Substitutions in a nanobody directed at Escherichia coli ImpC

A helical tryptophan, set among phenylalanine, leucine and valine side chains, marked the site examined on Protein ImpC from Escherichia coli. The binder was a nanobody (VHH). Nothing was measured experimentally: all structures and binding effects were computed.

Target sequence: MIRIEILFDRQSTKNLKSGTLQALQNEIEQRLKPHYPEIWLRIDQGSAPSVSVTGARNDKDKERILSLLEEIWQDDSWLPAA

Starting nanobody: EVQVVESGGGLVQPGGSLRLSCAASGFSISEPLVSLGWYRQAPGNQHERVAIIGSLGNTKYPDSVKGRFTISRDNAKNTGYLQMNSLKSEDTAVYYCATRSLSQDDIGANYWGQGTQVTVSS

Computed backbone of the complex, before any changes:
């Protein structure tokens, strides 16, 4: 089972718009579940920013997952309207 | 606070080269998922993304600049670069550096610099 944890910096994001983390979670699930139907995903705020991907089959698969997360993060389409 | 500041713009003849710099502060460009992008806008047009580099070193370019522009990053200097070669008059625009990171206080937006003017004219 692939486990993905994305932590935003709590101090920097204390005024986060409602629904932003849920929108990110929804987009990641849509993009990853066709390839990895049994993923565990946690998106939250923490004491420091971090990204963790564990349970991947090999380093190439881990890199592919990280690349997909980066594409989602760079894409404006999932963000809530201002 | 998260900031980026562009520099290196100027006036250049067609066929010339310029290198733009994007100095980051308030975050480290080596953090996970940090991306750096270069955008340009000419008067009356929308912003066009001309390069983006991700945290894994992966890059993307539109066909309009592919082969002529190269984005890079120097994590030790906390700085990104855009090398622009074989410049054409249609490359004339204000160029902006933009970033997105997990340390932003507003996740809904890129953080933009003030822009640097690039003018390609004979």
């Amino acid at each position: 089972m692939i486990r993905i944890e994305i932590l935003f910096d709590r101090q920097s994001t204390k005024n986060l718009k409602s629904g932003t983390l849920q929108a990110l979670q929804n987009e990641i699930e849509q993009r990853l579940k066709p390839h990895y139907p049994e993923i565990w995903l946690r998106i939250d705020q923490g004491s420091a920013p971090s990204v963790s991907v564990t349970g991947a089959r090999n380093d190439k698969d881990k890199e592919r997952i990280l690349s997909l997360l980066e594409e989602i993060w760079q894409d404006d389409s999932w963000l809530p309207a201002a | 606070e998260v900031q980026v500041v562009e520099s290196g713009g100027g006036l250049v003849q067609p066929g010339g080269s310029l290198r733009l710099s994007c100095a980051a502060s308030g975050f480290s460009i080596s953090e996970p998922l940090v991306s750096l992008g270069w955008y340009r806008q000419a008067p009356g047009n929308q912003h066009e993304r001309v390069a983006i580099i991700g945290s894994l070193g992966n890059t993307k370019y539109p066909d309009s600049v592919k082969g002529r522009f190269t984005i890079s990053r120097d994590n030790a200097k906390n700085t990104g670069y855009l090398q622009m070669n074989s410049l054409k008059s249609e490359d004339t625009a204000v160029y902006y550096c933009a970033t997105r990171s997990l340390s932003q206080d507003d996740i809904g937006a890129n953080y933009w610099g003030q822009g640097t003017q690039v003018t390609v004219s004979s």

Residues were numbered sequentially along each chain, not by an antibody scheme. In the starting model, the target's tryptophan, Trp73, was surrounded by binder Leu33 from the CDR1 loop and Arg100, Leu102 and Ile107 from CDR3. CDR1 also lay against target Pro49, Ser50 and Val51, while CDR2 followed the target helix from Leu66 to Gln74. Each mutant was made from the best nanobody so far, called the incumbent, and its substitutions were kept only if it ranked higher.

When Lys60Tyr was introduced into CDR2, the predicted complex was about as tight as before. The lysine had formed a salt bridge with target Glu71, which a neutral tyrosine could not reproduce. The mutant could not be placed reliably, so the tie had no structural explanation, and Lys60 stayed.

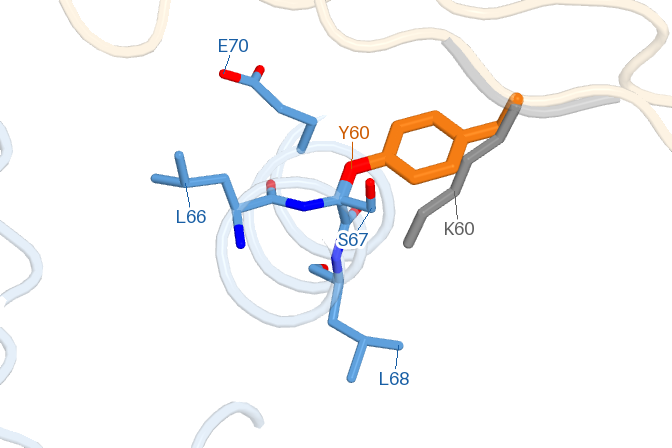
Lys60Tyr near target Leu66, Ser67 and Glu70, with the old binder laid onto the new pose, the old side chain in gray, the new one in orange and target residues in blue. The close-ups each come from a single predicted structure, whose polar contacts are dashed; the text follows the consensus of the predictions, so the two can differ.

Gly108Gln in CDR3, compared with the incumbent, was predicted to reduce affinity. The glycine had only grazed target Leu79, and the glutamine's position was uncertain. The loop may have needed the backbone freedom or small size of glycine, although the contacts did not establish this.

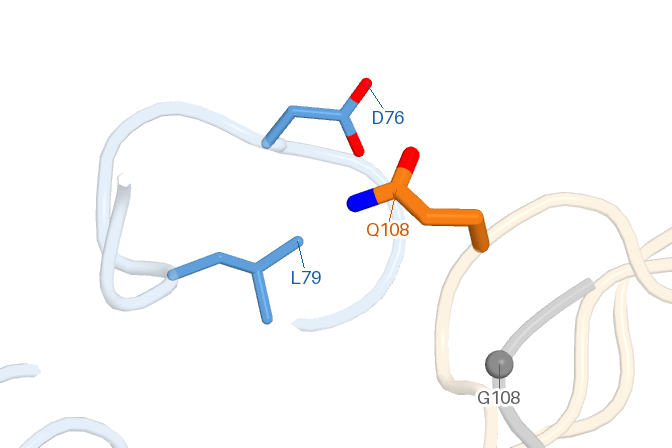
Gly108Gln near target Asp76 and Leu79, with the old binder superimposed on the new pose.

For Ser35Thr in CDR1 with Arg100Ser in CDR3, the prediction was a setback. Binder Ser35 had rested against target Gln74. The arginine had lain against target Trp73, hydrogen-bonded to its backbone and formed a salt bridge with target Asp76. Serine was probably too short to do the same, but no dependable pose emerged and the two effects could not be separated.

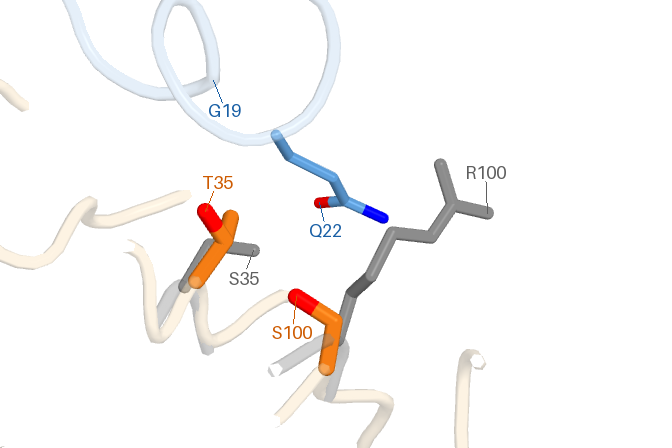
Ser35Thr and Arg100Ser with target Gly19 and Gln22, the old binder overlaid on the new pose.

When Arg100Leu was introduced alone, the predicted complex was weaker. Its geometry was uncertain. Leucine offered a hydrophobic surface but neither the charge nor the hydrogen-bond donors of the arginine side chain, suggesting that nonpolar contact with target Trp73 was not enough here.

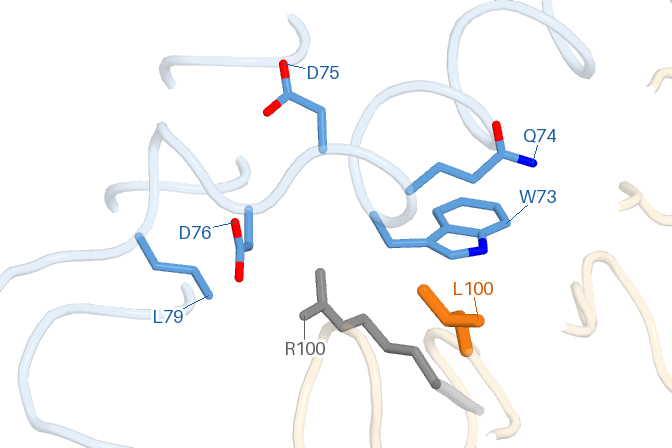
Arg100Leu beside target Trp73, Gln74 and Asp76.

Leu102Lys in CDR3 was predicted to lower affinity relative to the incumbent. The leucine had sat among target Ile6, Phe8, Pro49 and Trp73, its backbone hydrogen-bonded to that of target Asp9. The mutant gave no trustworthy pose, but the cost of burying a charge in this hydrophobic patch was a plausible cause.

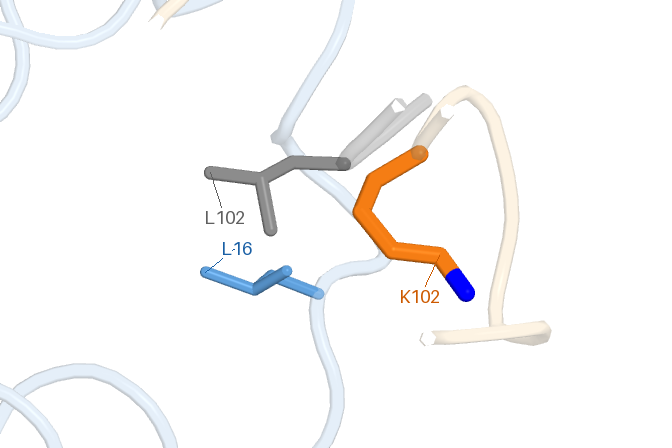
Leu102Lys with target Leu16, the old binder superimposed on the new pose.

For Ile52Asn with Leu56Gln, both in CDR2, the computed result was neutral. Packing against target Gln74 and Leu66, respectively, dwindled to glancing contact with the polar replacements, and binder Leu33 and Leu102 lost their packing against target Trp73. These losses did not explain the tie, which hinted that this part of CDR2 tolerated polar groups. The starting design remained the incumbent.

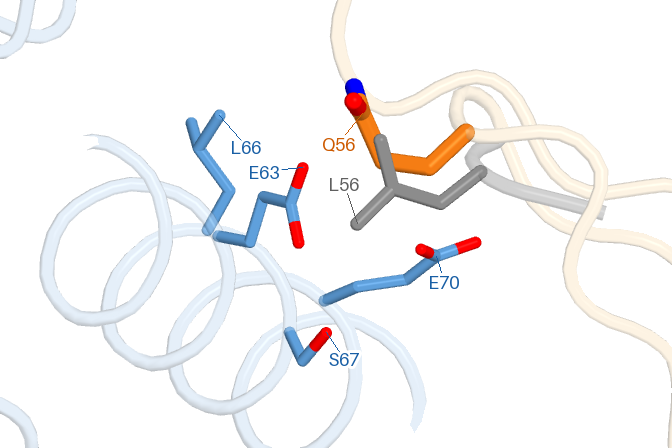
Leu56Gln beside target Glu63, Leu66, Ser67 and Glu70.

When Ile107Pro was introduced into CDR3, the predicted complex was tighter, and this mutant became the incumbent. Proline kept the isoleucine's contacts with target Phe8, Thr20 and Trp73 but gave up Thr13 and Leu16. Nearby, binder Asp105 settled against target Thr13 and Asn15 and hydrogen-bonded to the latter's backbone. Because proline restricts backbone rotation, it may have held CDR3 in a shape suited to this target loop.

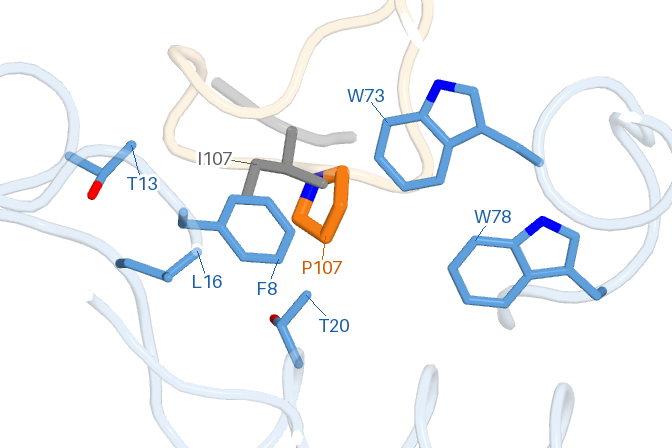
Ile107Pro among target Phe8, Thr13, Leu16, Thr20 and Trp73.

Pro32Leu in CDR1 with Asp105Ser in CDR3, compared with the incumbent, was predicted to reduce affinity. Leucine kept the proline's contact with target Val51 but not Ser50. The aspartate had hydrogen-bonded to the backbone of target Asn15 and Leu16, whereas serine only brushed that loop, and binder Pro107 lost contact with target Thr20 and Trp73. A looser CDR3 may have outweighed new contacts with target Glu70, Glu71 and Gln74, though neither substitution was tested alone.

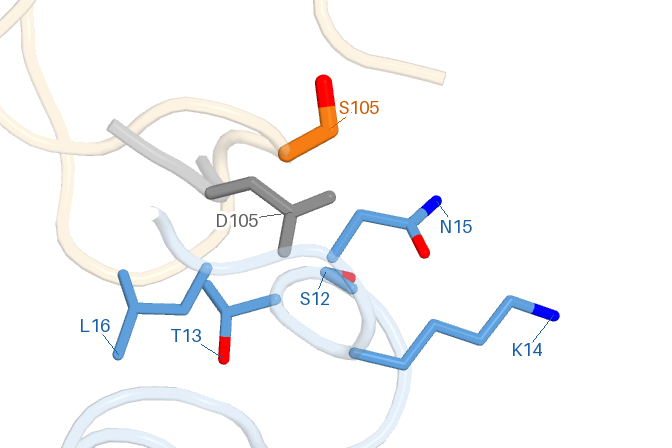
Asp105Ser beside the target loop from Ser12 to Leu16.

For Ser30Gly with Pro32Leu, both in CDR1, the prediction was an improvement, and both were carried forward. Binder position 30 had no steady target contact before or after, and Leu32 again kept target Val51 while losing Ser50. New hydrogen bonds joined the backbone of binder Leu33 to target Glu70, and binder Asn58 to target Gln74. Binder Arg100 lost its salt bridge, and CDR3 shed some packing against target Pro49 and Thr13. A more flexible CDR1 may have let the nanobody settle against the helix, but the credit belonged to the pair.

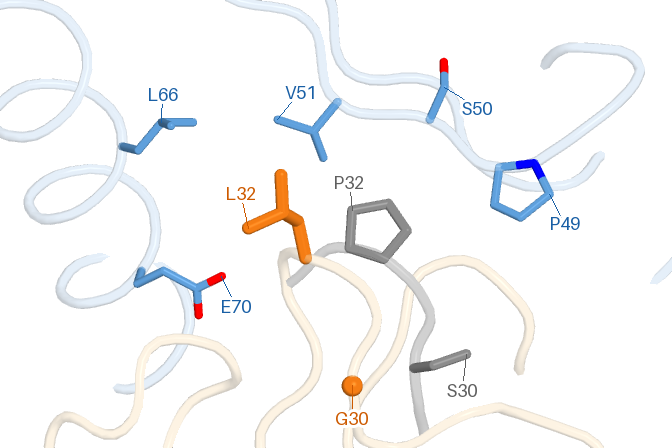
Ser30Gly and Pro32Leu near target Pro49, Ser50, Val51 and Glu70.

When Asp105Glu was introduced, the predicted complex was slightly tighter, making this the new incumbent. Like aspartate, glutamate hydrogen-bonded to target Asn15 and paired its backbone with that of target Lys14 and Asn15. It lost the packing against Asn15 but extended the pairing to Leu16. The longer side chain, with the same charge, may have allowed the two backbones to align a little better.

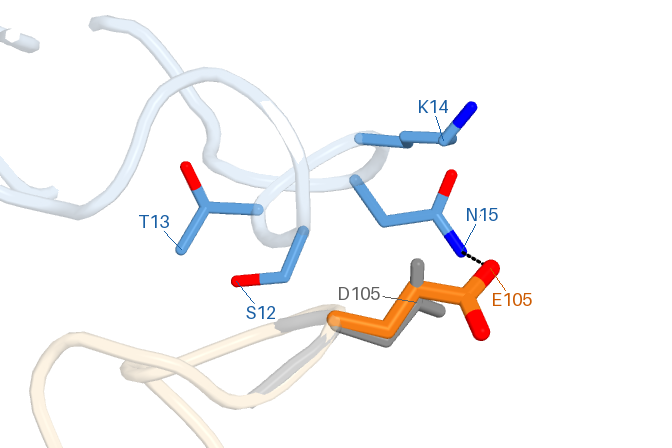
Asp105Glu beside target Ser12, Thr13, Lys14 and Asn15.

Ser103Tyr in CDR3 was predicted to reduce affinity sharply relative to the incumbent. Tyrosine kept the serine's backbone hydrogen bond to target Ser12 and added packing against target Asp9, Ser12 and Pro49. However, binder Glu105 lost its backbone pairing with target Lys14 and Asn15, and the backbone of binder Arg100 lost its bond to target Trp73. Accommodating the ring apparently disturbed more valuable interactions than it supplied.

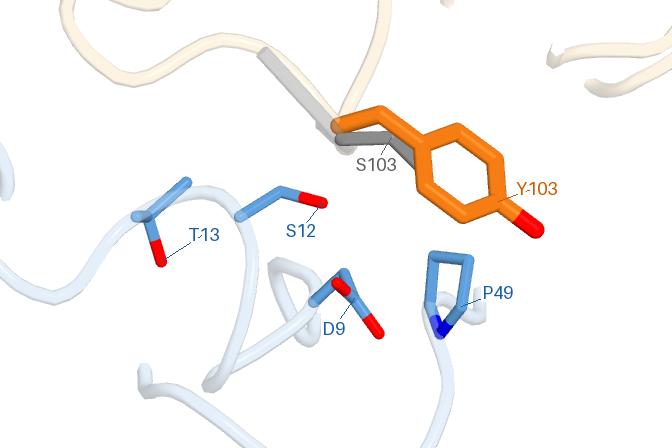
Ser103Tyr among target Asp9, Ser12, Thr13 and Pro49.

For Asn110Tyr in CDR3, the computed result was a large setback. The asparagine had made no steady target contact, while tyrosine hydrogen-bonded to the backbone of target Gln74. Despite other gains, binder Leu33 and Leu56 lost their contacts with target Glu70, suggesting that the larger side chain shifted the nanobody on the helix.

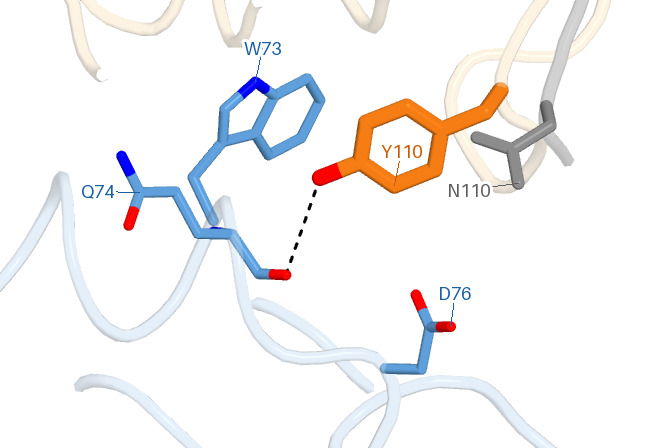
Asn110Tyr near target Trp73, Gln74 and Asp76.

When Arg100Leu was introduced again, now into the updated incumbent, the predicted complex was far weaker. Here the arginine had packed against and hydrogen-bonded to target Trp73 without any salt bridge to Asp76. The mutant's placement was unreliable, but the result suggested that arginine's value did not depend on that ion pair.

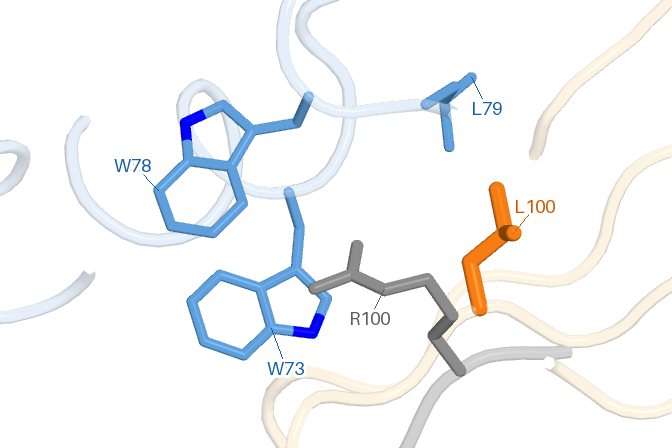
Arg100Leu beside target Trp73, Trp78 and Leu79.

Arg100Tyr, compared with the incumbent, was predicted to reduce affinity greatly. Tyrosine could in principle stack on a tryptophan and donate a hydrogen bond, yet no convincing pose was found. Together with the serine and leucine mutants, this pointed to a need for arginine's flexible reach and guanidinium group at target Trp73.

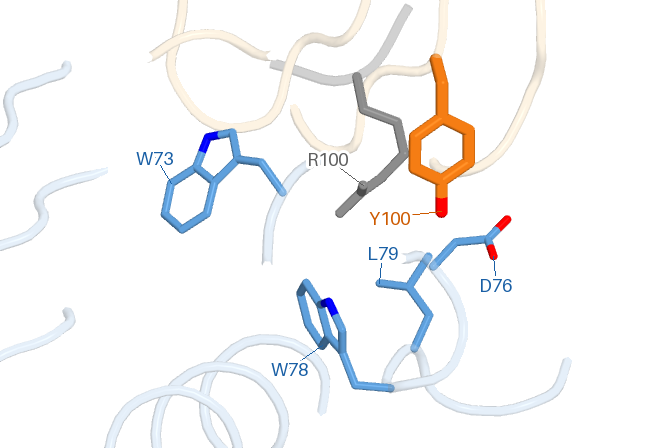
Arg100Tyr beside target Trp73, Asp76, Trp78 and Leu79.

For Gln104Arg with Pro107Ile, both in CDR3, the prediction was a large setback. The glutamine had only skimmed target Ser12 and Thr13, while the proline in this incumbent rested on target Phe8, Thr13 and Leu16. The new contacts could not be assigned. The result agreed with the earlier preference for proline, but the added arginine could also have contributed.

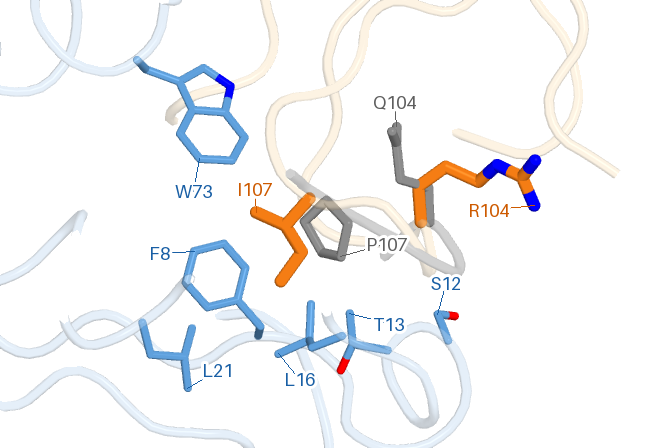
Gln104Arg and Pro107Ile near target Phe8, Ser12, Thr13, Leu16 and Trp73.

When Asp106Tyr was introduced into CDR3, the modelled complex was much weaker. The aspartate had lain against target Asn15, and the mutant had no well-defined pose. A bulky ring in place of a small acid may have distorted the loop between binder Glu105 and Pro107.

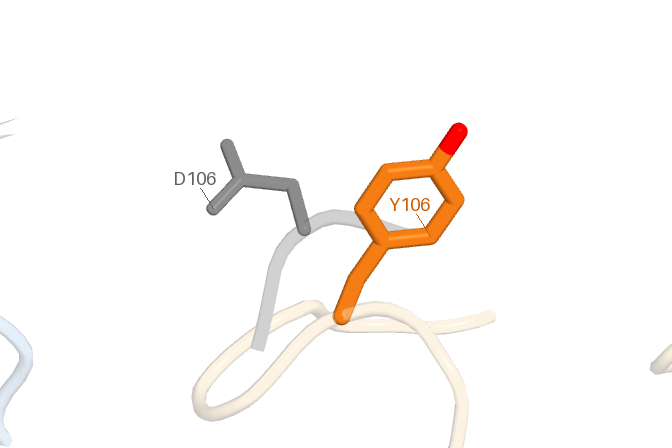
Asp106Tyr, with the old binder overlaid on the new pose and no target residue near enough to draw.

Pro107Val with Gly108Tyr was predicted to bind far more weakly than the incumbent. Valine kept the proline's contacts with target Phe8 and Leu16 and exchanged Thr13 for Thr20. Where glycine had made only faint contact, tyrosine lay along the target's tail from Leu79 to Ala82 and hydrogen-bonded to the Ala82 backbone. Meanwhile, the backbone of binder Glu105 left target Lys14 and Asn15 and bonded to Ser12. This rearrangement may have cost more than the new surface returned, though it could not be traced to either substitution.

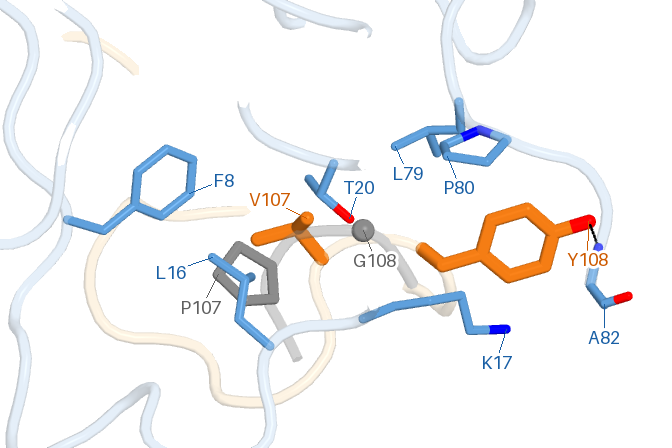
Pro107Val and Gly108Tyr among target Phe8, Leu16, Thr20, Leu79, Pro80 and Ala82.

For Gln104Tyr, the computed result was a large setback. Tyrosine, like glutamine, scarcely reached target Ser12 and Thr13, so local contacts did not explain it. Elsewhere, alongside some gains, contacts were lost between binder Leu56 and target Glu70, binder Asn58 and target Gln74, and binder Glu105 and target Lys14, suggesting an indirect effect.

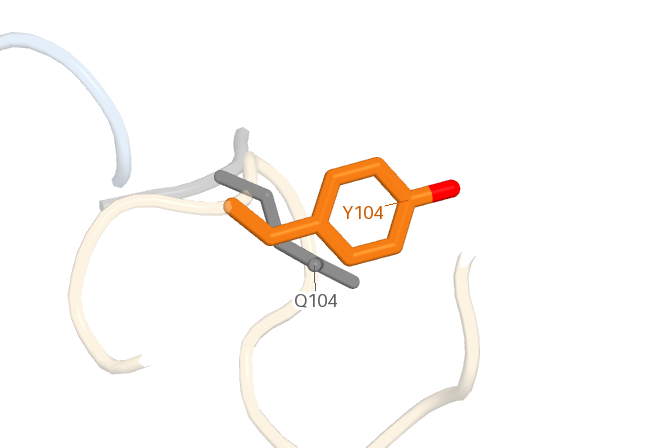
Gln104Tyr, with no target residue near enough to draw.

When Ser101Leu was introduced into CDR3, the predicted complex was far weaker. The serine had made only marginal contact with target Trp73, and the leucine could not be located with confidence. A larger side chain may have crowded the neighbouring binder residues Arg100 and Leu102, both of which engaged that tryptophan.

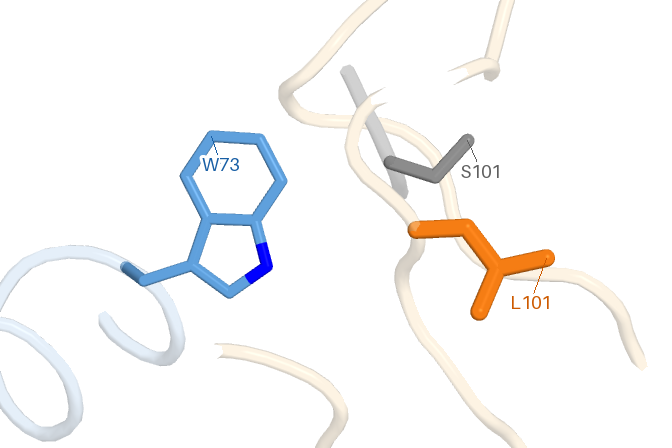
Ser101Leu beside target Trp73.

The best design overall carried Ser30Gly, Pro32Leu, Asp105Glu and Ile107Pro. It was predicted to bind far better than the starting nanobody, and its interface was modelled with moderate confidence.

Final nanobody: EVQVVESGGGLVQPGGSLRLSCAASGFSIGELLVSLGWYRQAPGNQHERVAIIGSLGNTKYPDSVKGRFTISRDNAKNTGYLQMNSLKSEDTAVYYCATRSLSQEDPGANYWGQGTQVTVSS

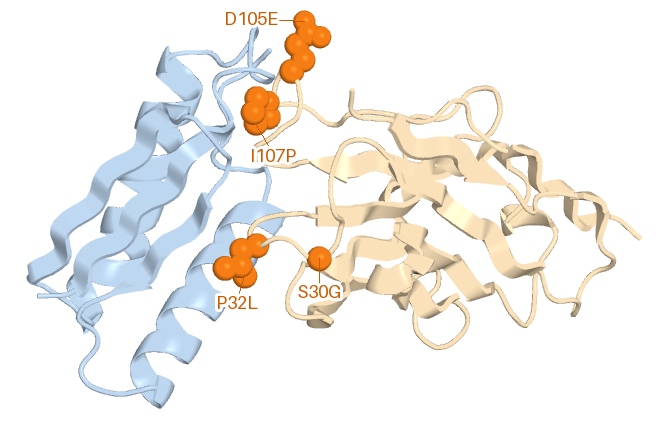
The whole final complex, with the target in pale blue, the binder in pale orange and the side chains that differ from the start as orange spheres.

Taken together, the predictions favored a binder that surrounded target Trp73 and covered the adjoining Ile6, Phe8 and Val51 with nonpolar side chains, supplied here by Leu32, Leu33 and Leu102. They favored arginine at binder position 100, combining packing with hydrogen bonding at the tryptophan. Its salt bridge to target Asp76 seemed dispensable, being absent from the best design and present in several much poorer mutants. Along the target loop from Ser12 to Leu16, the preferred CDR3 had a small Ser103, acidic Glu105 and Asp106, and a rigid Pro107, with backbone hydrogen bonds providing much of the contact. On the helix, the polar binder residues Ser55, Asn58 and Lys60 met target Glu70, Gln74 and Glu71, respectively, although the substitutions tried at binder positions 52, 56 and 60 made little difference.

The predictions disfavored replacing binder Arg100, placing a positive charge at position 102, and introducing larger side chains at CDR3 positions 101, 103, 104, 106, 108 and 110. Added aromatic contact did not improve predicted affinity where it came with the loss of existing backbone hydrogen bonds.